# Editing a minibinder against exo-alpha-sialidase

A tryptophan in one strand of the target marked this site, touched by both a strand and a helix of the binder. The target was an exo-alpha-sialidase from the Terrabacteria group, possibly a single domain of it, and the binder had 81 residues. All structures and binding outcomes here were computed, and none was measured.

Target sequence: MSARVDCYPHPAADPSSTRVYVVWCDFSGRQGVVKGAVSLDGINWTQLGTIASVSGRNAFFPAASVAPNGTVSLTFDALTRPPANDPWQTGVQVYDNYFAESPAGGQAFSAPIRVSTASSNPDGSSYNNLQEQFIGDYIDIVAGPTSAYLVWTDARNATPCQAVDDYRNAVYAGSKTAVAPNPDSACATSFGNTDTFAAIVTYMSK

Starting binder: HVVTEYSFPNLREALLSLFRDDDDDDDDDDELDGFLSQLAKSRALLALAPPTGDEGAVEVAKERFREVRRKFREFLRRRRR

Computed backbone of the complex, before any changes:
């Protein structure tokens, strides 16, 4: 039901100055957001606060890169949140990849745009022990002069498996005796078939 | 913004077959899958950047791929004994 989300800090050096940025996700508030900080010397840091969020979603897996002109490009994934009074909602949670940029050196990010053309259900992904979804360890972004190049793990073509869902729910509820299914016999062949996706995002016209 | 999306189906399997050792055919572990994910992402960046002519992005993509490949080879050496 829940996907593995990751908030590893992601550093990004400005190739044209001494600036270094770090971006991470923060779940201490009502939703997961992307936060950032900037330093001129790698020691003293100025907080940028929340630099991106998506209404109704939790942001995770942020990555940043700085273009030669100093524009900070940001990519991250964002997963839909379950409705507040329905913790057992059988509805599918989905994630998508997003992009935002800050021509002002991290001080004003554009509203995030959705990059992925179809949403992903992380339940179709899995670690080998089947206990959690697995959508990769990170995502990445490279900022060029006119475009950014993004990569992420995408699960749009991975099919969830009821036997695995049931096993995960049992383990989450504390079972020590639940037996993992054999996905080769219990699941569609596309269970676990995540793909690498990428995008080229041309910066805003001007 | 203008966005062009690309998919790389089978890239993880292709990378696995390139680095597969006949002695390592029982490789269903999560650390291996993590490295394959990282290799696939860095390889995808390397595929996208050169046709655009963006030499800075190409050089960053090459460095990302070399770094991940180096860490993966070190991981494989640790597993062998």
């Amino acid at each position: 039901m829940s996907a593995r989300v990751d908030c590893y800090p992601h550093p990004a050096a400005d190739p044209s100055s001494t600036r270094v940025y770090v971006v991470w996700c923060d779940f201490s508030g009502r939703q997961g957001v992307v936060k950032g900080a900037v330093s001129l010397d790698g020691i003293n840091w100025t907080q940028l606060g929340t630099i991106a969020s998506v209404s109704g979603r939790n942001a995770f897996f942020p990555a940043a890169s700085v273009a030669p002109n100093g524009t900070v490009s940001l990519t991250f994934d964002a997963l839909t949140r379950p409705p507040a009074n329905d913790p057992w909602q059988t509805g599918v949670q989905v994630y998508d990849n997003y992009f935002a940029e800050s021509p002002a050196g991290g001080q004003a990010f554009s509203a995030p745009i959705r990059v992925s053309t179809a949403s992903s259900n992380p339940d179709g992904s899995s670690y080998n022990n089947l206990q959690e979804q697995f959508i990769g360890d990170y995502i990445d972004i490279v900022a060029g002069p006119t475009s950014a190049y993004l990569v992420w793990t995408d699960a749009r073509n991975a099919t969830p498996c009821q036997a695995v869902d049931d096993y995960r729910n049992a383990v989450y509820a504390g079972s020590k005796t639940a037996v993992a299914p054999n996905p080769d016999s219990a699941c569609a062949t596309s269970f676990g078939n995540t793909d690498t996706f990428a995008a080229i995002v041309t910066y805003m016209s001007k | 913004h203008v966005v062009t999306e690309y998919s790389f189906p089978n890239l993880r399997e292709a990378l696995l077959s390139l680095f597969r050792d006949d002695d390592d055919d029982d490789d269903d572990d999560d650390e291996l899958d993590g490295f394959l994910s990282q290799l696939a992402k860095s390889r995808a960046l390397l595929a996208l950047a050169p046709p655009t002519g963006d030499e800075g992005a190409v050089e960053v993509a090459k460095e990302r791929f070399r770094e991940v490949r180096r860490k993966f080879r070190e991981f494989l050496r640790r597993r062998r004994r």

The binder's first strand paired with the target strand running from T196 to T202. Its second helix reached across target N128, Y138 and V151, and its third lay against D140, V142 and Y149. Each trial edited the incumbent, the best binder so far.

## Trial 1: L48F

Binder L48, in the second helix, rested on target A198. With phenylalanine there, the design was predicted to bind far worse. No reliable bound arrangement emerged, perhaps because the ring was too bulky for the space.

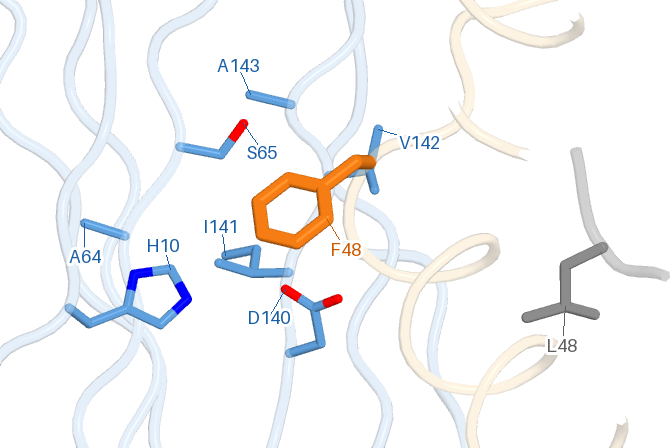
L48F overlaid on the earlier design's pose, with the old side chain gray, the new one orange, and target residues including D140 and V142 blue. Each close-up shows one of several predicted models, with close polar atoms joined by dashes; the text goes by what most predictions agree on, which may be fewer bonds.

## Trial 2: T4V/A57I

Binder T4 paired backbones with target I200, while binder A57 touched target Y149. This variant was predicted to bind worse. The pairing survived and I57 added target V142 and G144, but binder R12 lost its hydrogen bond to target T194. Neither edit could be blamed separately.

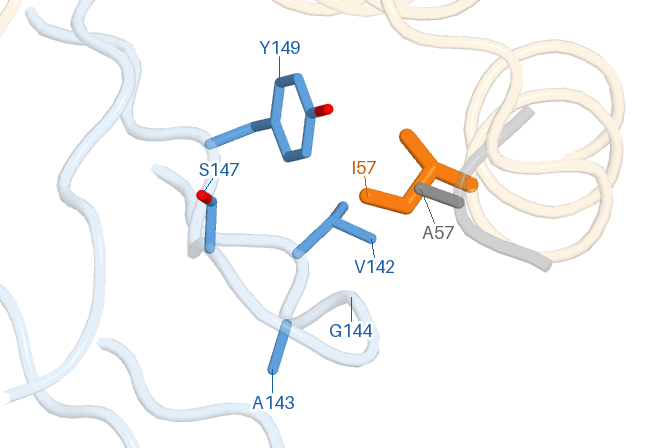
A57I beside target V142, G144 and Y149.

## Trial 3: F8L/V60Y

Binder F8 shared a backbone hydrogen bond with target T196 and lay against T196 and A198; binder V60 touched target V142. The edited binder was predicted to bind much worse. It could not be placed confidently, and either the ring removed or the ring added might explain that.

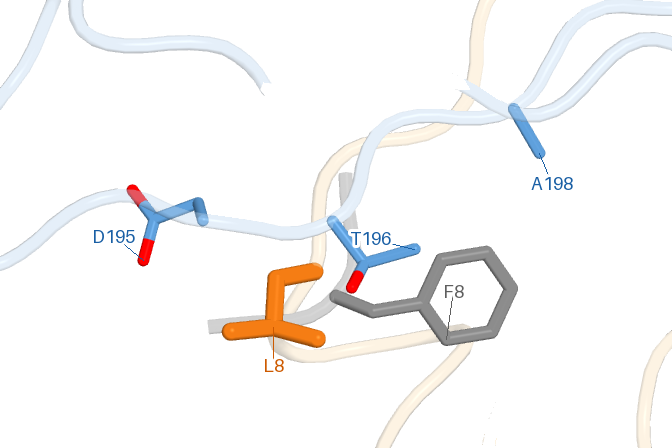
F8L with target D195, T196 and A198.

## Trial 4: R64H

In the third helix, binder R64 formed a salt bridge with target D140. The histidine variant was predicted to bind far worse. H64 still touched and hydrogen-bonded to D140, but the salt bridge vanished, as did binder K41's contact with target I139. Short and mostly neutral, histidine probably complemented the carboxylate poorly.

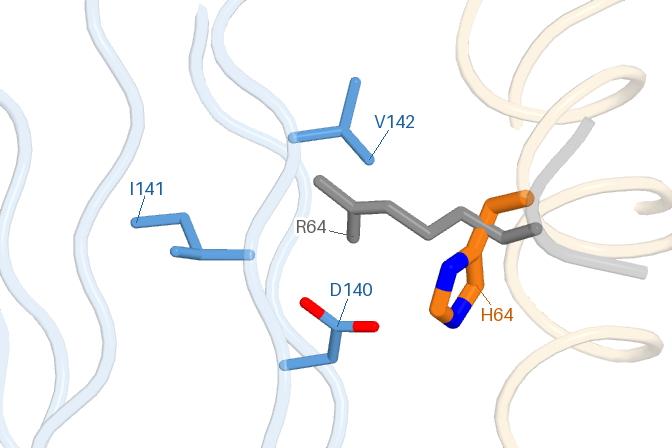
R64H near target D140, I141 and V142.

## Trial 5: A40I

Binder A40 only grazed target T196. Enlarged to isoleucine, it gave a design predicted to bind worse. I40 settled against T196, but hydrogen bonds from binder R12, D28 and K41 disappeared, suggesting that the bulk disturbed the surrounding fit.

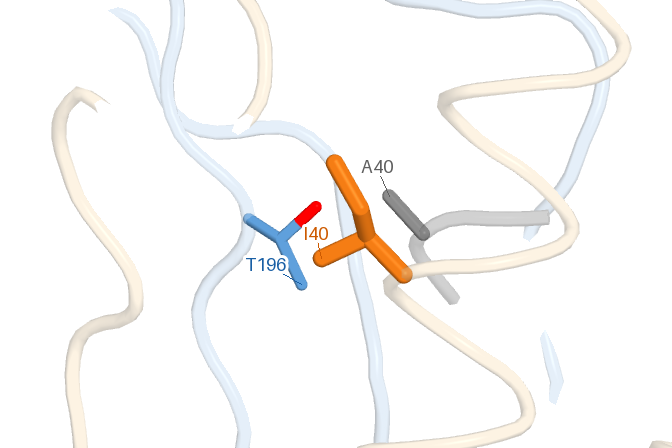
A40I next to target T196.

## Trial 6: E5D/D33Y

Binder E5 hydrogen-bonded to target T117, lay against W152 and F197, and formed a salt bridge with R156. Binder D33 hydrogen-bonded to target N128. With both changed, the design was predicted to bind far worse. No convincing complex formed: aspartate may have fallen short of E5's partners, or tyrosine may have fitted badly beside N128.

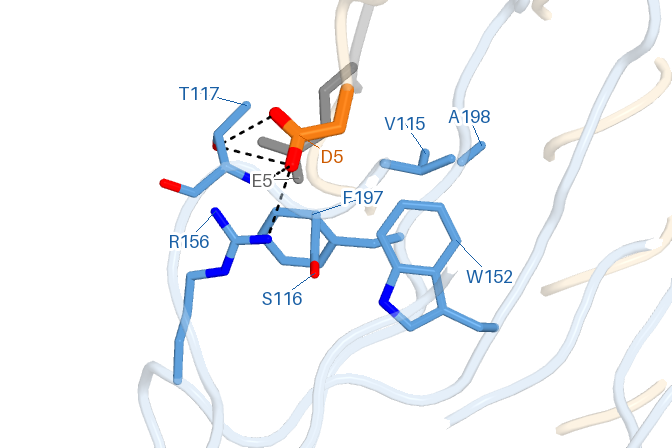
E5D among target T117, W152, R156 and F197.

## Trial 7: H1L

Binder H1 contacted target F99, I113, V201, Y203 and M204 and hydrogen-bonded to E101. The leucine version was predicted to bind about as well as the incumbent, which was retained. L1 lost E101 and M204 but kept the rest, so nonpolar contact seemed sufficient here.

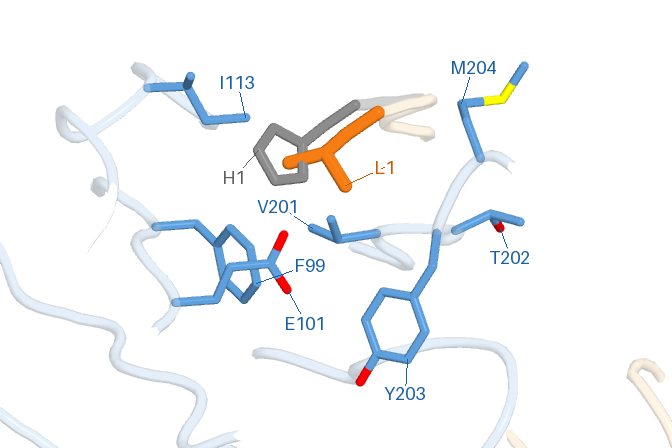
H1L with target F99, E101, I113 and Y203.

## Trial 8: Y6L

Binder Y6 paired backbones with target A198 and leaned on I200. The variant was predicted to bind worse. L6 preserved the pairing but lost I200, and binder R12's bond to target T194 also went. An aromatic ring probably reached across the sheet more effectively.

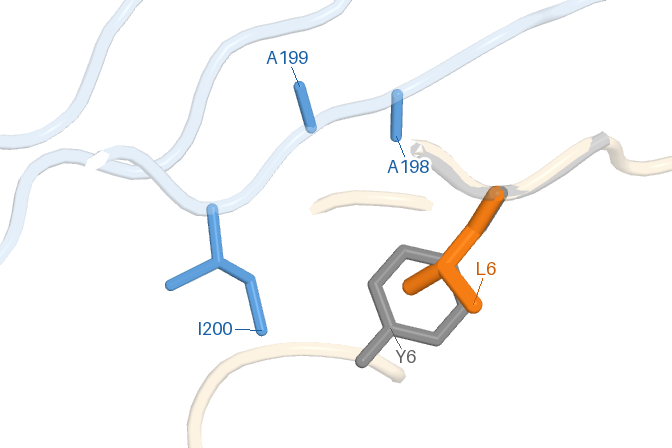
Y6L alongside target A198, A199 and I200.

## Trial 9: V2Y/L45N

Binder V2 paired with the backbone of target T202, and binder L45 sat against target D140, V142, Y149 and V151. Together the edits produced a design predicted to bind far worse. Its placement was uncertain. Polar asparagine plausibly suited that largely hydrophobic patch poorly, although V2Y may have contributed.

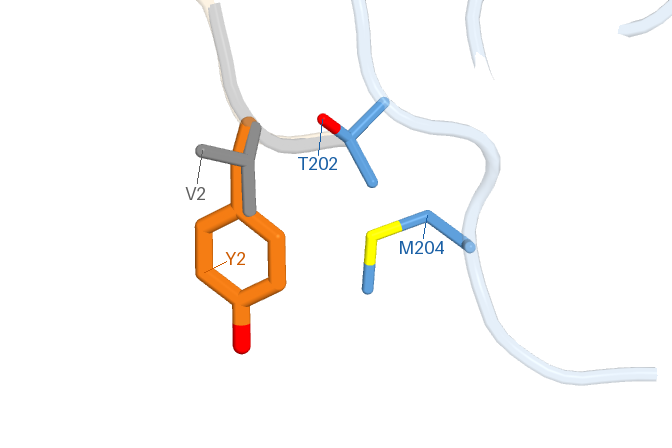
V2Y near target T202 and M204.

## Trial 10: H1A/V3F

Binder H1 covered the patch around target F99, while binder V3 touched target V115 and V201. This combination was predicted to bind worse. F3 kept both neighbours, but A1 reached only target M204. Since leucine had been tolerated at position 1, lost nonpolar contact was a reasonable, though unisolated, explanation.

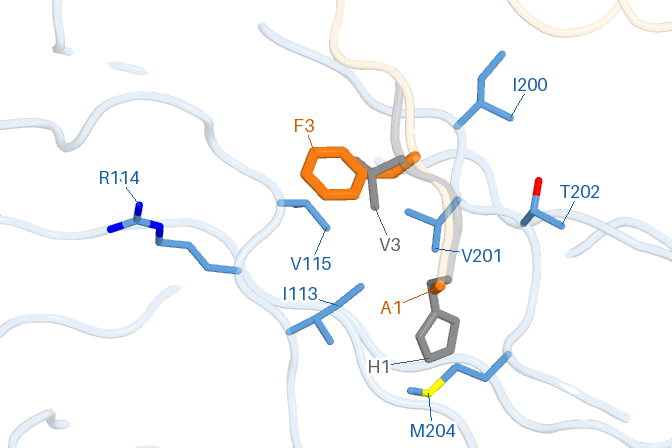
H1A/V3F with target I113, V115, V201 and M204.

## Trial 11: E5F/L45K

Binder E5 engaged target T117 and R156, and binder L45 covered the patch around target V151. After both replacements, the binder was predicted to bind much worse. No dependable pose was found, possibly because one edit removed a salt bridge and the other put charge on a nonpolar surface.

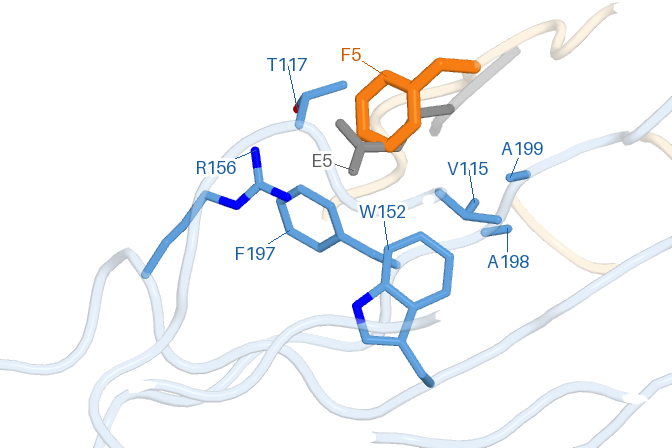
E5F among target T117, W152, R156 and F197.

## Trial 12: V3N/L45R

Binder V3 and L45 both lay against target valines, V115 and V201 for the former and V142 and V151 for the latter. The design was predicted to bind far worse. It lacked a credible docking arrangement, consistent with polar groups being costly to bury at either spot.

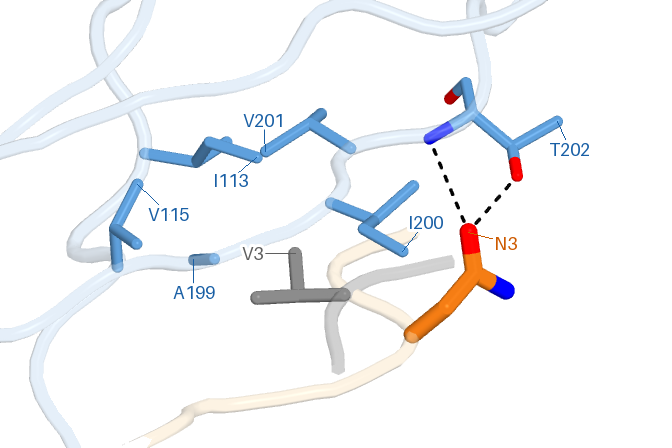
V3N beside target I113, V115 and V201.

## Trial 13: F8E/G34I

Binder F8 rested on target T196 and A198, while binder G34 brushed target F134 and D137. This pair left the binder predicted to bind far worse. With no trustworthy complex to inspect, losing the ring and crowding the glycine's position were both possible causes. The starting design remained the incumbent.

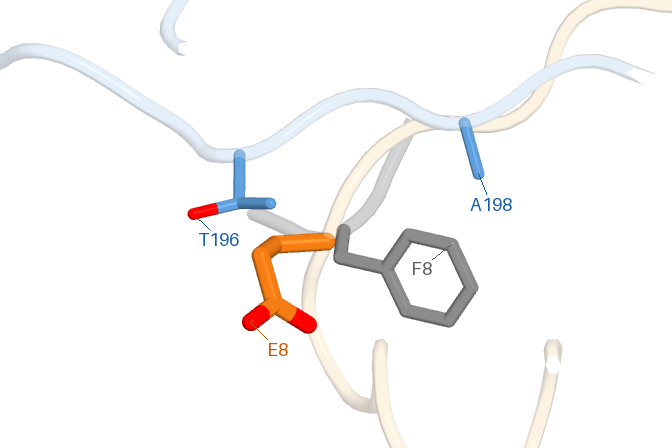
F8E with target T196 and A198.

## Trial 14: R64K

Binder R64, the salt-bridge partner of target D140, became lysine. The result was predicted to bind better and became the incumbent. K64 kept the bridge and also lay against target D140 and V142. Read alongside R64H, this suggested a need for positive charge, with lysine fitting more snugly than arginine.

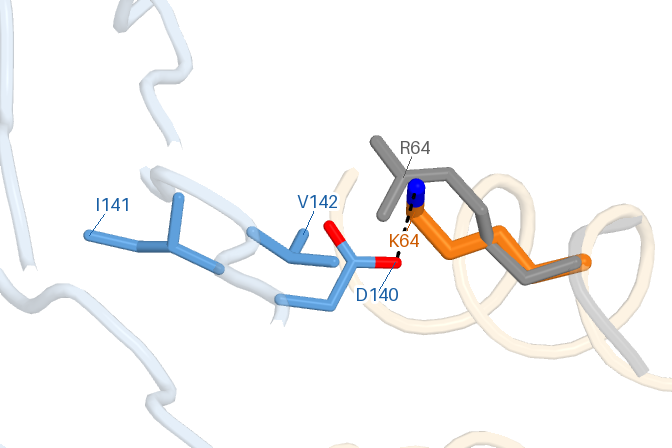
R64K near target D140, I141 and V142.

## Trial 15: Y6F/S7A

Binder Y6 contacted target A198 and I200, and binder S7 touched target F197. Relative to the K64 incumbent, the variant was predicted to bind worse. Both new residues kept those contacts, and only binder D28's distant packing against target N128 was lost. Two hydroxyls had gone, but the contacts offered no clear explanation.

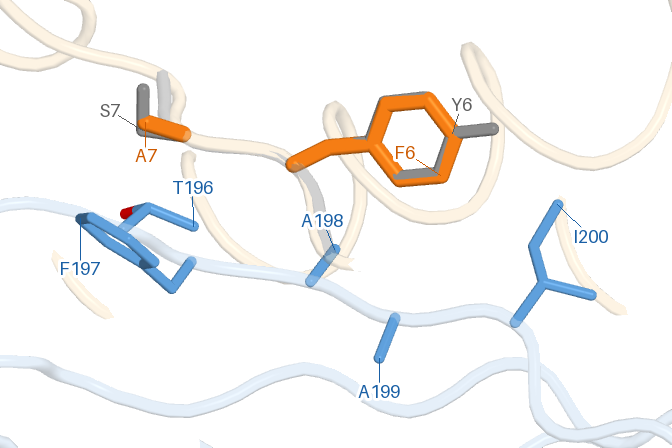
Y6F/S7A alongside target F197, A198 and I200.

## Trial 16: L48I/G56Y

Binder L48 touched target A198, whereas binder G56 had no consistent partner. The edited design was predicted to bind far better and became the incumbent, with K64 carried along. I48 reached target Y149 and I200 as well as A198, and Y56 lay against target P68 and P145.

Binder Y6 also gained target A198 and binder A49 gained Y149, while binder L45 and D54 lost target D140 and P145, respectively. Isoleucine's branching may have fitted where phenylalanine's ring had not, and aromatic rings often stack well on prolines. Neither edit was tested alone, so the credit could not be divided.

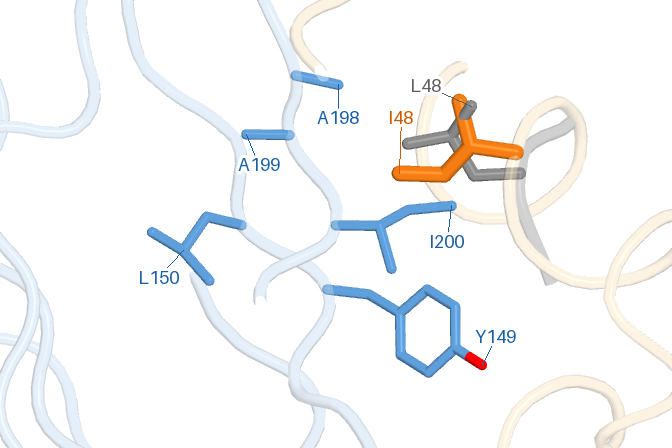
L48I with target Y149, A198 and I200.

## Trial 17: E5T/F8Y

Binder E5 still engaged target T117, W152, R156 and F197, and binder F8 contacted target T196. The variant was predicted to bind worse, so the incumbent stood. Y8 preserved the T196 contacts, but T5 merely skimmed the target, and binder R12 lost its bond to the backbone of target T194. Losing glutamate's polar network seemed the likelier cause, though F8Y could not be excluded.

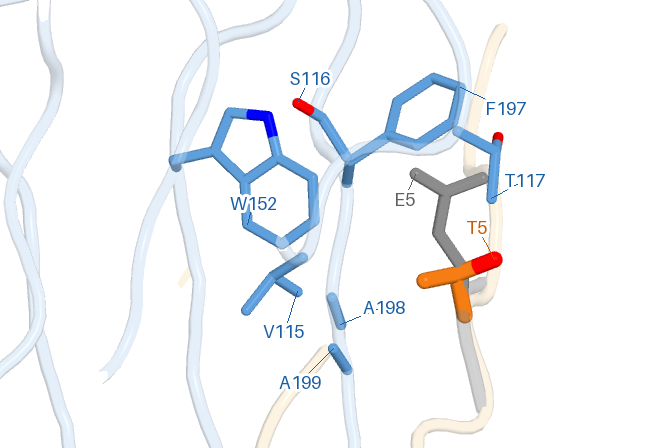
E5T among target T117, W152 and F197.

## The best design: L48I/G56Y/R64K

The design from trial 16 was the overall best. It was predicted to bind far better than the start, with a confidently modelled interface.

Final binder: HVVTEYSFPNLREALLSLFRDDDDDDDDDDELDGFLSQLAKSRALLAIAPPTGDEYAVEVAKEKFREVRRKFREFLRRRRR

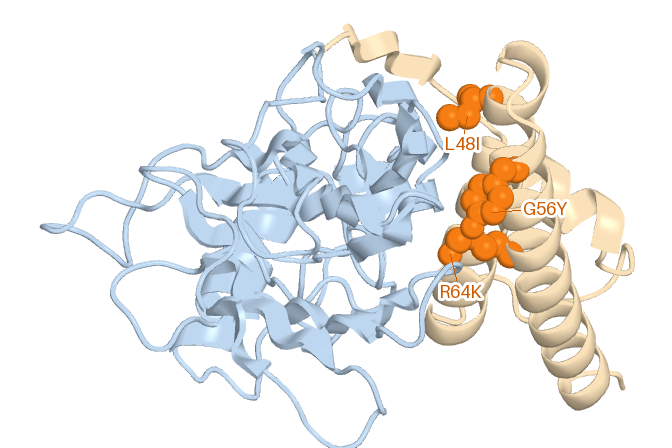
The final complex, with the target pale blue, the binder pale orange and the L48I/G56Y/R64K side chains as orange spheres.

## What this target wanted from a binder

The predictions favored a binder that extended the target's sheet through backbone bonds at positions 2, 4, 6 and 8. Along that stretch, they favored histidine or leucine at 1, valine at 3, aromatic rings at 6 and 8, and glutamate at 5 to reach target T117 and R156. Several of these preferences rested on paired edits and remained tentative.

In the helices, the favored design placed aliphatic side chains at 45 and 48 near target Y149, tyrosine at 56 against two target prolines, and lysine at 64 beside target D140. Binder D30 and K41 also carried interface contacts but were never varied.

The predictions argued against phenylalanine at 48, extra bulk at 40 and loss of positive charge at 64. Less directly, they disfavored polar or charged residues at 45 and replacing the glutamate at 5.